# Mutations in a minibinder against S-adenosylmethionine decarboxylase proenzyme

The target was the S-adenosylmethionine decarboxylase proenzyme of an Actinomycetes bacterium.

Target sequence: MSPLAMPRLGRHVVADVDSCTHELLDDAAGLELLLREAARVAGATLLSAHHHRFEPFGASAMCVLSESHISIHTWPELGAATLDAYTCGDHADPRRAIDHVLRVLEPGGVRLVELARGGDSLESRPIPWPSSARA

Starting binder sequence: GKSPLEIAVENTMKAHIRFAEALLRYLRNGDDDDNDDDERDAIEAAQDWDRAIHELKAEIAKES

Predicted structure:
């Protein structure tokens, strides 16, 4: 028991998505543009953005933010992607970034998870999608 | 050769890919939530990615 454990300083929200349109997931430059808009919606300050195309299919894109990041990696052949947003403090809201991207991708399935980071462990907790109307 | 900024971008993209793949394995092995190998891989990838992002931000600051 350790009541003096370090408090967690950031929020890391991850989406494991499936049943996305192949063309959306294979459009690396479009995914970068999407992440730039997600960063703006989340209230984050963008430092740089990057993308990479893979052969025969697939893309990664990321936005480096002043105190955080937003990124996506896709497997269009599976209709799948991993999307994540990490922020420190309360200024930017990583959930808003994730929500924005998911609304554009329109996945058939979503598992949304919050990761607890700050030590030697990685704890995951499922969170609802779409957000509860009351929450 | 590549500039330090270009190298930092490449390193960060590689770390991101490794993290995404490790995390997907960890999350999709849900019936075996105590699989320490997948969790450990995801933790190491996240730490490597944090380090790569820190270095990339330092290179970006030099370009100001």
């Amino acid at each position: 028991m350790s009541p003096l454990a370090m408090p967690r300083l950031g929020r890391h929200v991850v989406a494991d998505v499936d049943s996305c349109t192949h063309e959306l997931l294979d459009d690396a430059a479009g995914l970068e543009l999407l992440l730039r808009e997600a960063a703006r919606v989340a209230g984050a300050t963008l430092l740089s953005a990057h993308h990479h195309r893979f052969e025969p299919f697939g893309a990664s894109a990321m936005c480096v933010l002043s105190e955080s990041h937003i990124s996506i990696h896709t497997w269009p052949e599976l209709g799948a992607a991993t999307l994540d947003a990490y922020t420190c403090g309360d200024h930017a809201d990583p959930r808003r970034a994730i929500d924005h991207v998911l609304r554009v991708l329109e996945p058939g399935g979503v598992r949304l998870v919050e990761l607890a980071r700050g030590g030697d462990s990685l704890e995951s907790r499922p969170i609802p999608w779409p957000s509860s109307a009351r929450a | 050769g590549k500039s330090p900024l270009e190298i930092a971008v490449e390193n960060t993209m590689k770390a991101h890919i490794r993290f995404a793949e490790a995390l997907l394995r960890y999350l999709r092995n849900g019936d075996d939530d105590d699989n320490d190998d997948d969790e450990r891989d995801a933790i190491e990838a996240a730490q490597d990615w944090d380090r790569a992002i820190h270095e990339l931000k330092a290179e970006i600051a030099k370009e100001s």

All structures and binding effects were computed rather than measured, and they may be mistaken.

## Helix 1 and its neighbours across the target's sheet

In trial 1, serine in place of Leu27 was predicted to give a poorer binder than the incumbent, the best design so far. This helix 1 leucine had rested on target Val113, while its backbone hydrogen-bonded to target Arg111. The variant could not be placed reliably, perhaps because a small polar side chain could not cover the valine.

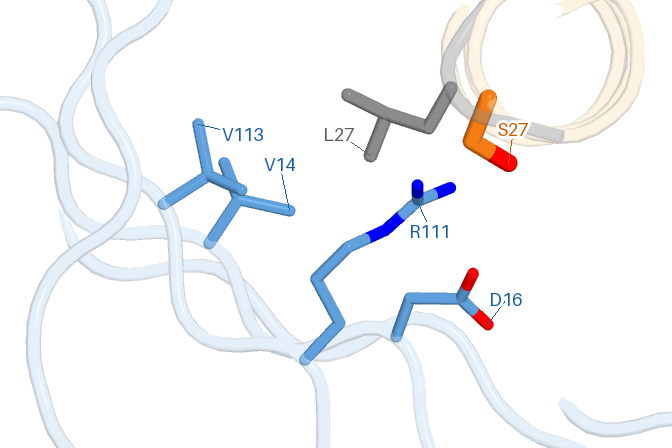
Serine in place of Leu27 near target Arg111 and Val113, overlaid on the earlier pose, with the old side chain gray, the new one orange and target residues blue. Throughout, dashed lines are the polar contacts of just the one model drawn; the text counts only contacts that most of the models share.

In trial 2, the binder bearing isoleucine in place of Leu23 and glutamine in place of Leu27 was predicted to engage the target less tightly than the incumbent. Leu23 had lain against target Val14 and Leu115, next to Leu27's nonpolar contact. No dependable pose emerged, and either the altered branching or the polar amide could have been responsible.

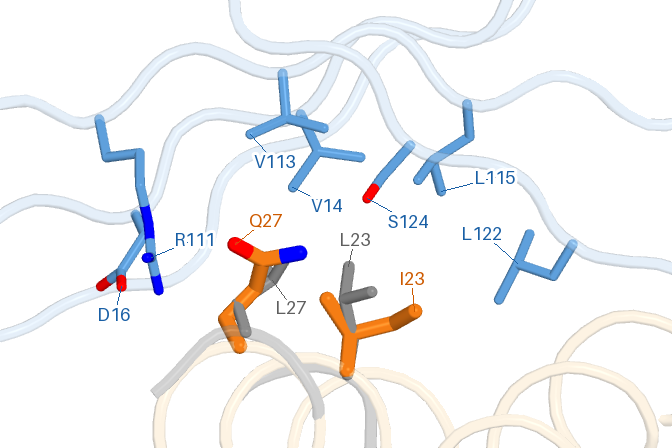
Isoleucine in place of Leu23 and glutamine in place of Leu27, overlaid on the earlier pose, near target Val14, Val113 and Leu115.

Trial 3 combined alanine in place of Val9, arginine in place of Leu23 and lysine in place of Leu27, which worsened predicted binding. The mutations shortened the side chain that had met target His50 and put charges where leucines had covered nonpolar surface. Both changes were plausibly costly, but the pose was too uncertain to tell.

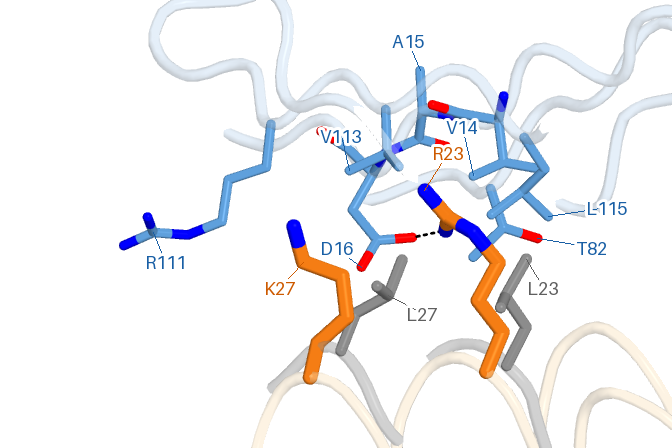
Arginine in place of Leu23 and lysine in place of Leu27, near target Val14, Arg111, Val113 and Leu115.

For trial 4, with lysine in place of Met13, serine in place of Trp49 and glutamine in place of Lys57, predicted affinity was lower than the incumbent's. Met13 had contacted target Ser60 and Met62. On helix 2, Trp49 had covered target His69, Ser71 and Asp84, while Lys57 lay along target Leu47 and Val64 and hydrogen-bonded to the backbone of target Leu65 and Ser66. The variant had no reliable pose, and the loss could not be assigned to one mutation.

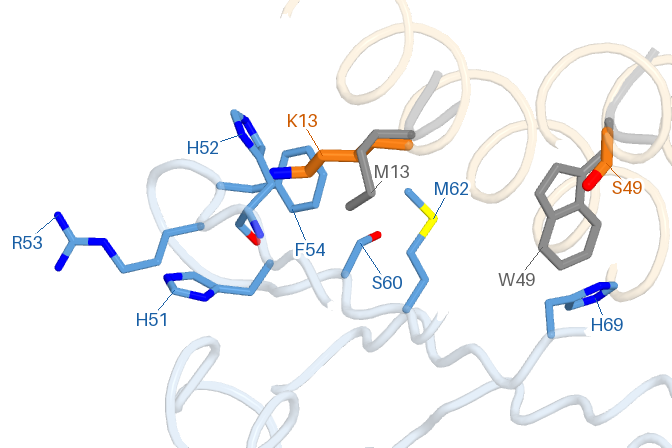
Lysine in place of Met13 and serine in place of Trp49, overlaid on the earlier pose, near target Ser60, Met62 and His69.

In trial 5, phenylalanine in place of His16 and leucine in place of Tyr26 were predicted to leave a poorer binder. His16 had nestled against target Ser71, Ile72 and His73 and hydrogen-bonded to the serine, whereas Tyr26 only grazed target Ser124. Phenylalanine's inability to form that bond was a possible cause, although the mutations were not separated and the pose was uncertain.

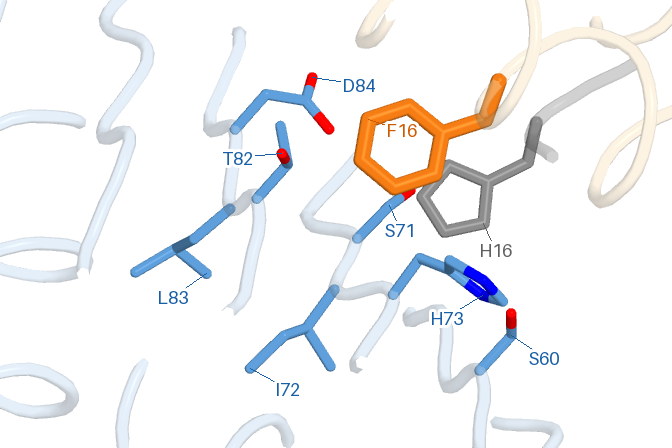
Phenylalanine in place of His16, near target Ser71, Ile72 and His73.

The trial 6 binder, bearing valine in place of Ile17, glutamine in place of Leu27 and aspartate in place of Glu39, was expected to hold the target less tightly. Ile17 had met the rings of target Phe54 and His73, and Glu39 had scarcely reached target Leu122. As with every earlier polar replacement of Leu27, no trustworthy pose resulted, though the shorter valine may also have contributed.

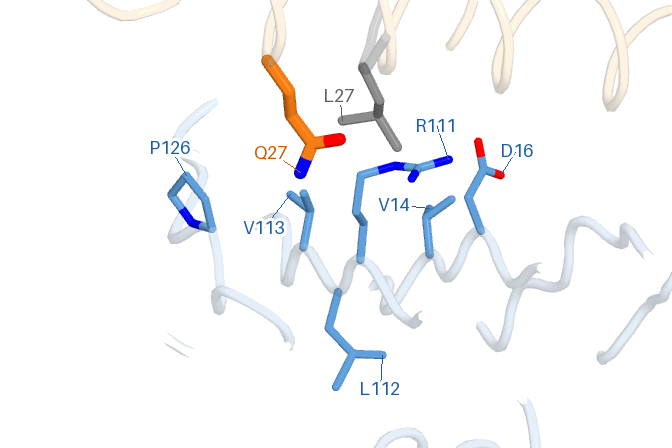
Glutamine in place of Leu27, near target Val14, Asp16, Arg111 and Val113.

In trial 7, serine in place of Leu23 made the binder bind worse in the prediction. This mutation alone left the pose unresolved, suggesting that target Val14 and Leu115 needed a substantial nonpolar partner.

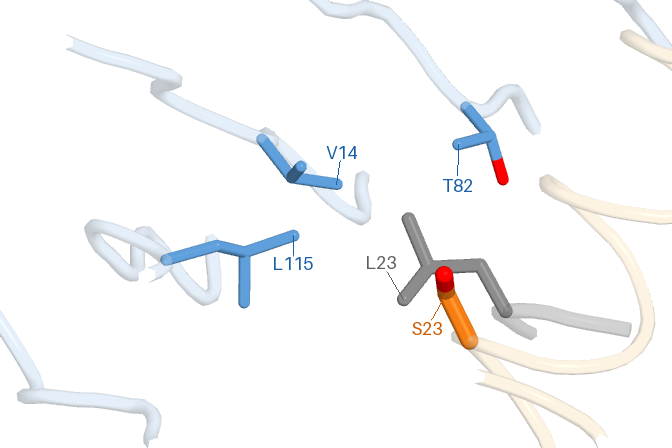
Serine in place of Leu23, near target Val14, Thr82 and Leu115.

## Helix 2 beside target His69 and Arg117

For trial 8, with phenylalanine in place of Trp49, predicted affinity was far higher, and the variant became the incumbent. The smaller ring kept the contact with target His69 and exchanged target Ser71 and Asp84 for target Met62. A wholly nonpolar ring beside methionine may have fitted better than a bulky indole beside polar groups. The gain came despite the loss of a hydrogen bond from the binder's Ala46 backbone to target Arg117.

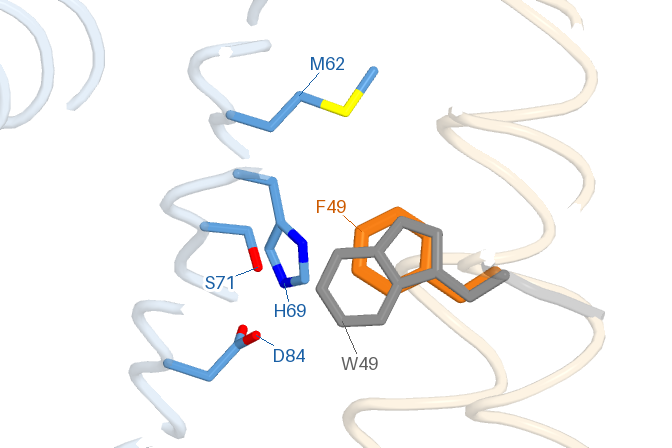
Phenylalanine in place of Trp49, near target Met62, His69, Ser71 and Asp84.

In trial 9, lysine in place of Ala46 was predicted to yield a poorer binder than the new incumbent. Alanine had only brushed target Arg117, whereas lysine brought a positive charge close to it. Repulsion probably outweighed a new hydrogen bond between binder Lys57 and the backbone of target Ser68.

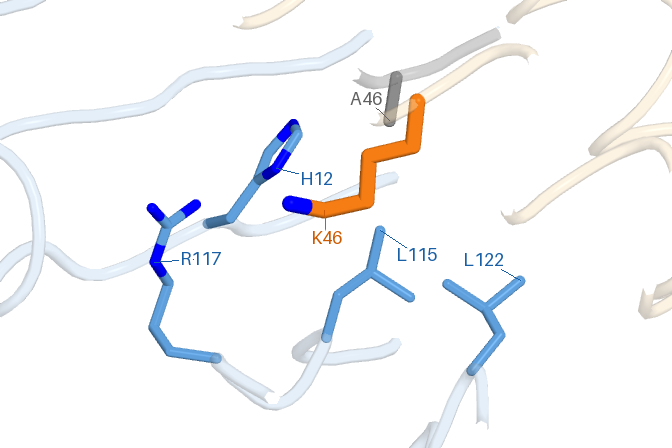
Lysine in place of Ala46, near target His12, Leu115, Arg117 and Leu122.

## The end of helix 1, the loop and the target's rim

In trial 10, the binder bearing leucine in place of Ile17 and tryptophan in place of Tyr26 was predicted to engage the target more tightly, and both mutations were carried forward. Leu17 kept the contacts with target Phe54 and His73. In the incumbent, Tyr26 had leaned on target Leu122 and hydrogen-bonded to its backbone and to target Ser124. Tryptophan instead lay against target Leu115 and Ser124, and binder Arg28 gained a hydrogen bond to the backbone of target Val17. Broader nonpolar cover may have helped, but neither mutation was tested alone.

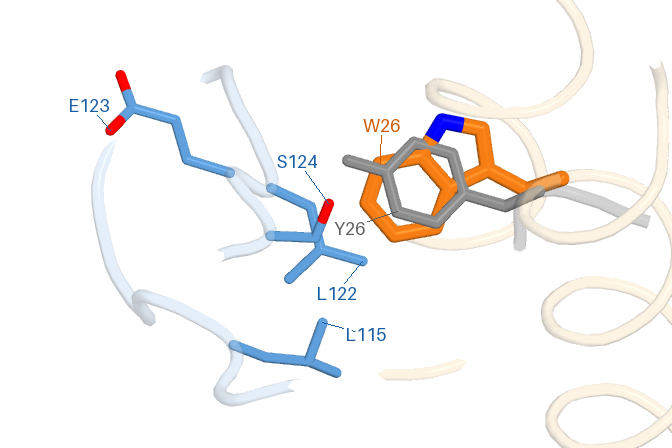
Tryptophan in place of Tyr26, near target Leu115, Leu122 and Ser124.

In trial 11, serine in place of Asp32 made no real difference to predicted binding, and the incumbent was retained. Neither side chain at this loop position made lasting contact with the target.

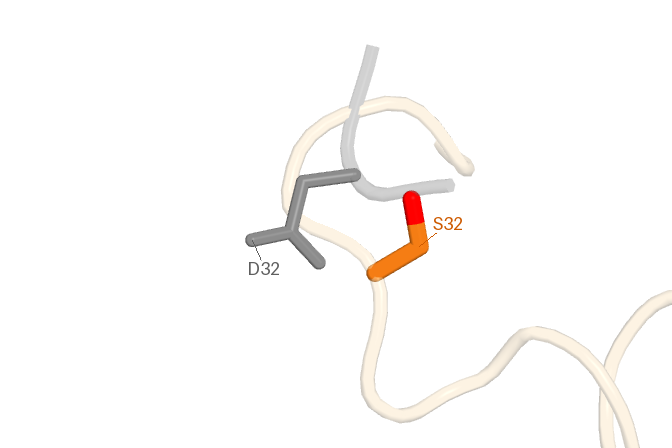
Serine in place of Asp32, with no target residue close enough to be drawn.

For trial 12, with glutamine in place of Arg28 and glycine in place of Ala46, predicted affinity was far lower. Although near the like charge of target Arg111, Arg28 had formed a salt bridge with target Asp16 and hydrogen-bonded to the backbone of target Val17. Glutamine merely grazed Arg111. Gly46 gained a backbone hydrogen bond to target Arg117, and binder His16 switched its hydrogen bond from target Ser71 to Asp84. The lost salt bridge was a likely cause, though glycine may also have loosened helix 2.

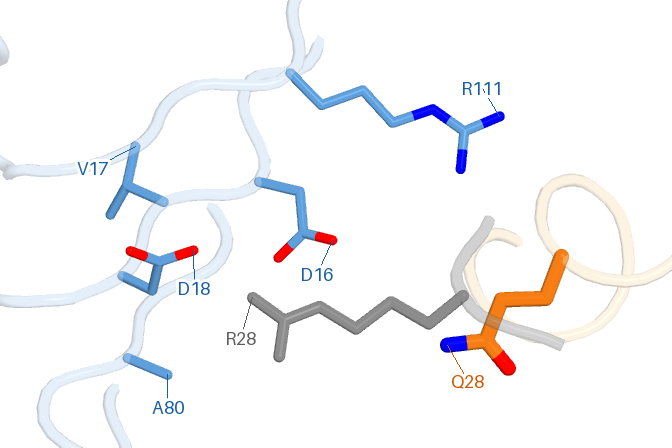
Glutamine in place of Arg28, near target Asp16, Val17 and Arg111.

In trial 13, asparagine in place of Gln47 was predicted to leave a poorer binder. The shorter amide hydrogen-bonded to the backbone of target Gly119, which glutamine had hardly touched. Among other rearrangements, binder His16 lost its bond to target Ser71, Ala20 left target His73 and Trp26 left target Leu115. The new bond may therefore have come at the expense of helix 1's fit.

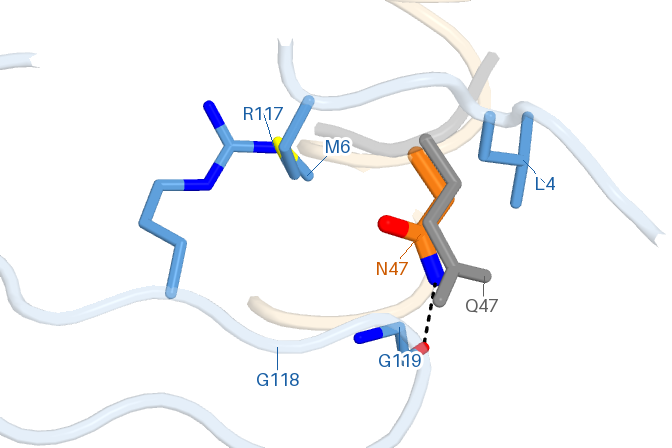
Asparagine in place of Gln47, near target Arg117, Gly118 and Gly119.

The trial 14 binder, bearing phenylalanine in place of Leu24, phenylalanine in place of Glu39 and threonine in place of Ile43, was modelled as binding more tightly and became the incumbent. Phe24 offered an aromatic ring to target Trp75, which leucine had also contacted. Phe39 settled against target Leu122, barely reached by glutamate, and Thr43 preserved isoleucine's contact with that same residue. Either new ring could have improved the packing, but their shares were unknown.

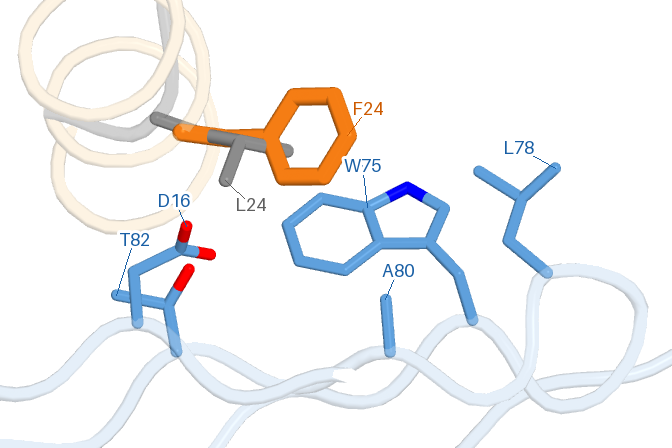
Phenylalanine in place of Leu24, near target Asp16, Trp75, Leu78 and Thr82.

## The two helices along the target's histidines and Trp75

In trial 15, histidine in place of Phe19 made predicted binding far worse. Phenylalanine had rested against target His12 and Asp84, whereas histidine hydrogen-bonded to Asp84 and no longer packed against His12. Binder Phe49 gained contact with target Ser71. The new bond apparently could not repay the lost packing and the cost of removing a polar ring from water.

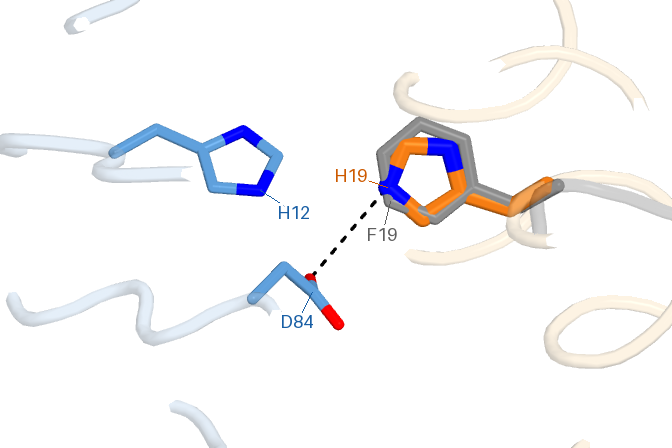
Histidine in place of Phe19, near target His12 and Asp84.

For trial 16, with serine in place of Val9, predicted affinity was far lower. Valine had sat against target His50, but serine made no persistent contact and the binder shifted. Some new contacts formed, while binder Met13 left target Met62, His16 left target Ile72 and Phe19 left target Asp84. This suggested that the small nonpolar contact helped to position all of helix 1.

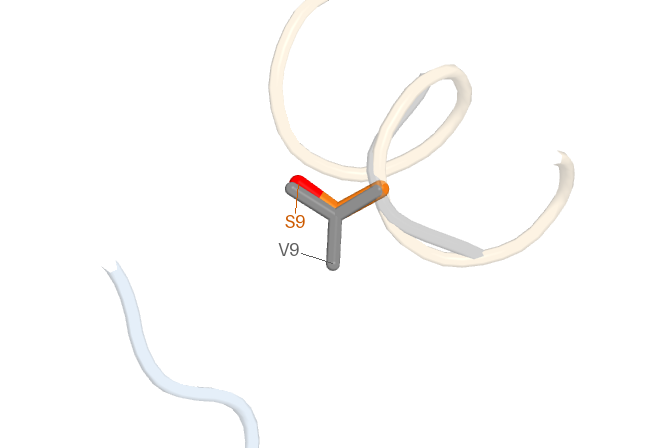
Serine in place of Val9, with the old binder overlaid on the new pose and no target residue close enough to be drawn.

In trial 17, leucine in place of Ala20, arginine in place of Glu21 and tyrosine in place of Phe24 were predicted to give a far poorer binder. Leu20 met target Thr82 instead of His73, and binder position 21 remained only marginally in touch with target Trp75. Tyr24 left Trp75 for target Val14, Asp16 and Arg111, hydrogen-bonding to the Asp16 backbone. Binder Leu23 lost its contact with Thr82. Crowding at position 20 or the lost aromatic pairing could have explained the decline.

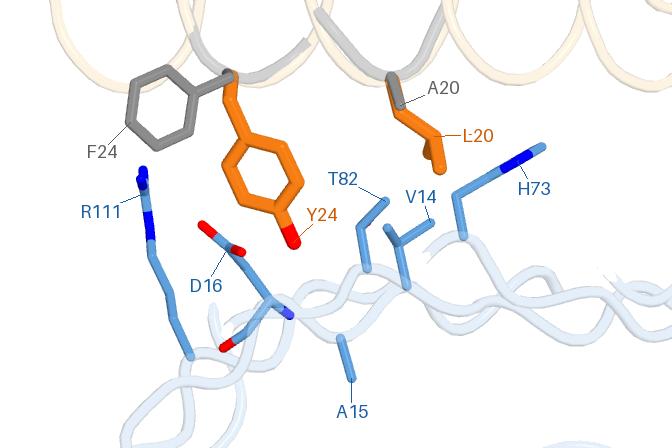
Leucine in place of Ala20 and tyrosine in place of Phe24, with the old binder overlaid on the new pose, near target Val14, Asp16, His73 and Thr82.

In trial 18, the binder bearing leucine in place of Ala46 and leucine in place of Ile53 was expected to engage the target less tightly. Leu46 pressed against target Arg117, and Leu53 contacted target Val64 and Ser68 instead of His69. Binder His16 also moved its hydrogen bond from target Ser71 to His69. The altered packing of helix 2 may thus have disturbed helix 1, through either mutation.

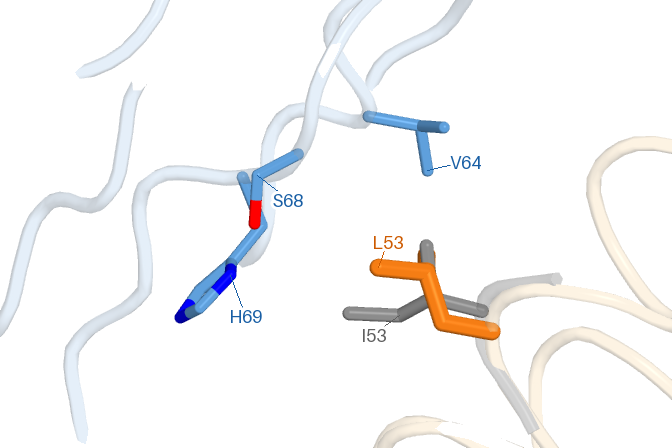
Leucine in place of Ile53, near target Val64, Ser68 and His69.

In trial 19, histidine in place of Gly1 and leucine in place of Phe24 worsened predicted binding. Binder position 1 stayed clear of the target, Leu24 still met target Trp75, and binder Leu56 gained contact with target Val64. These contacts did not explain the decline, although it was consistent with an aromatic ring suiting Trp75 better.

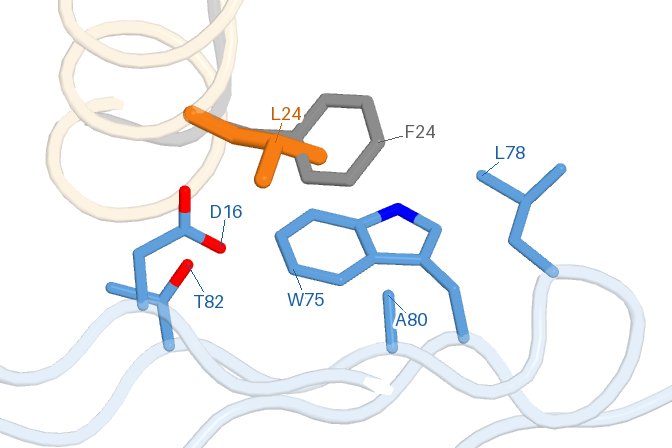
Leucine in place of Phe24, near target Asp16, Trp75, Leu78 and Thr82.

## The resulting interface

The best design was that of trial 14, which had a confidently modelled interface and was predicted to bind far better than the start. It carried Leu17, Phe24, Trp26, Phe39, Thr43 and Phe49.

Best binder sequence: GKSPLEIAVENTMKAHLRFAEALFRWLRNGDDDDNDDDFRDATEAAQDFDRAIHELKAEIAKES

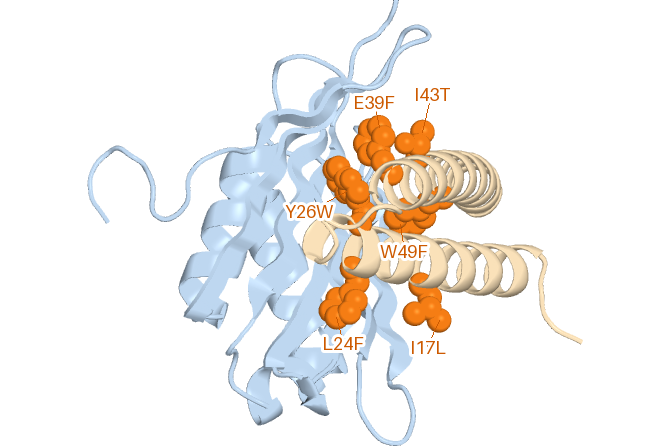
The whole final complex, with the target pale blue, the binder pale orange and the side chains that differ from the start as orange spheres.

The predictions favored nonpolar side chains along helix 1. Single mutations supported binder Val9 against target His50, Phe19 against target His12 and Asp84, Leu23 against target Val14, and Leu27, which moved from target Val113 to Asp16 over the run. On helix 2, the clearest preference was for phenylalanine over tryptophan at position 49, against target Met62 and His69.

Evidence from combined mutations was less direct. It favored aromatic residues at binder positions 24, 26 and 39, facing target Trp75, Leu115 and Leu122 respectively, with leucine at 17, small alanine at 20, and Met13 and Ile53 retained. The polar anchors of the best model were binder His16 with target Ser71, Arg28 with target Asp16, Lys57 with the backbone of target Leu65 and Ser66, and the untested salt bridge from Asp50 to target Arg117.

The predictions argued against polar replacements at binder positions 9, 19, 23 and 27, against positive charge beside target Arg117, and against new hydrogen bonds gained at the cost of existing packing.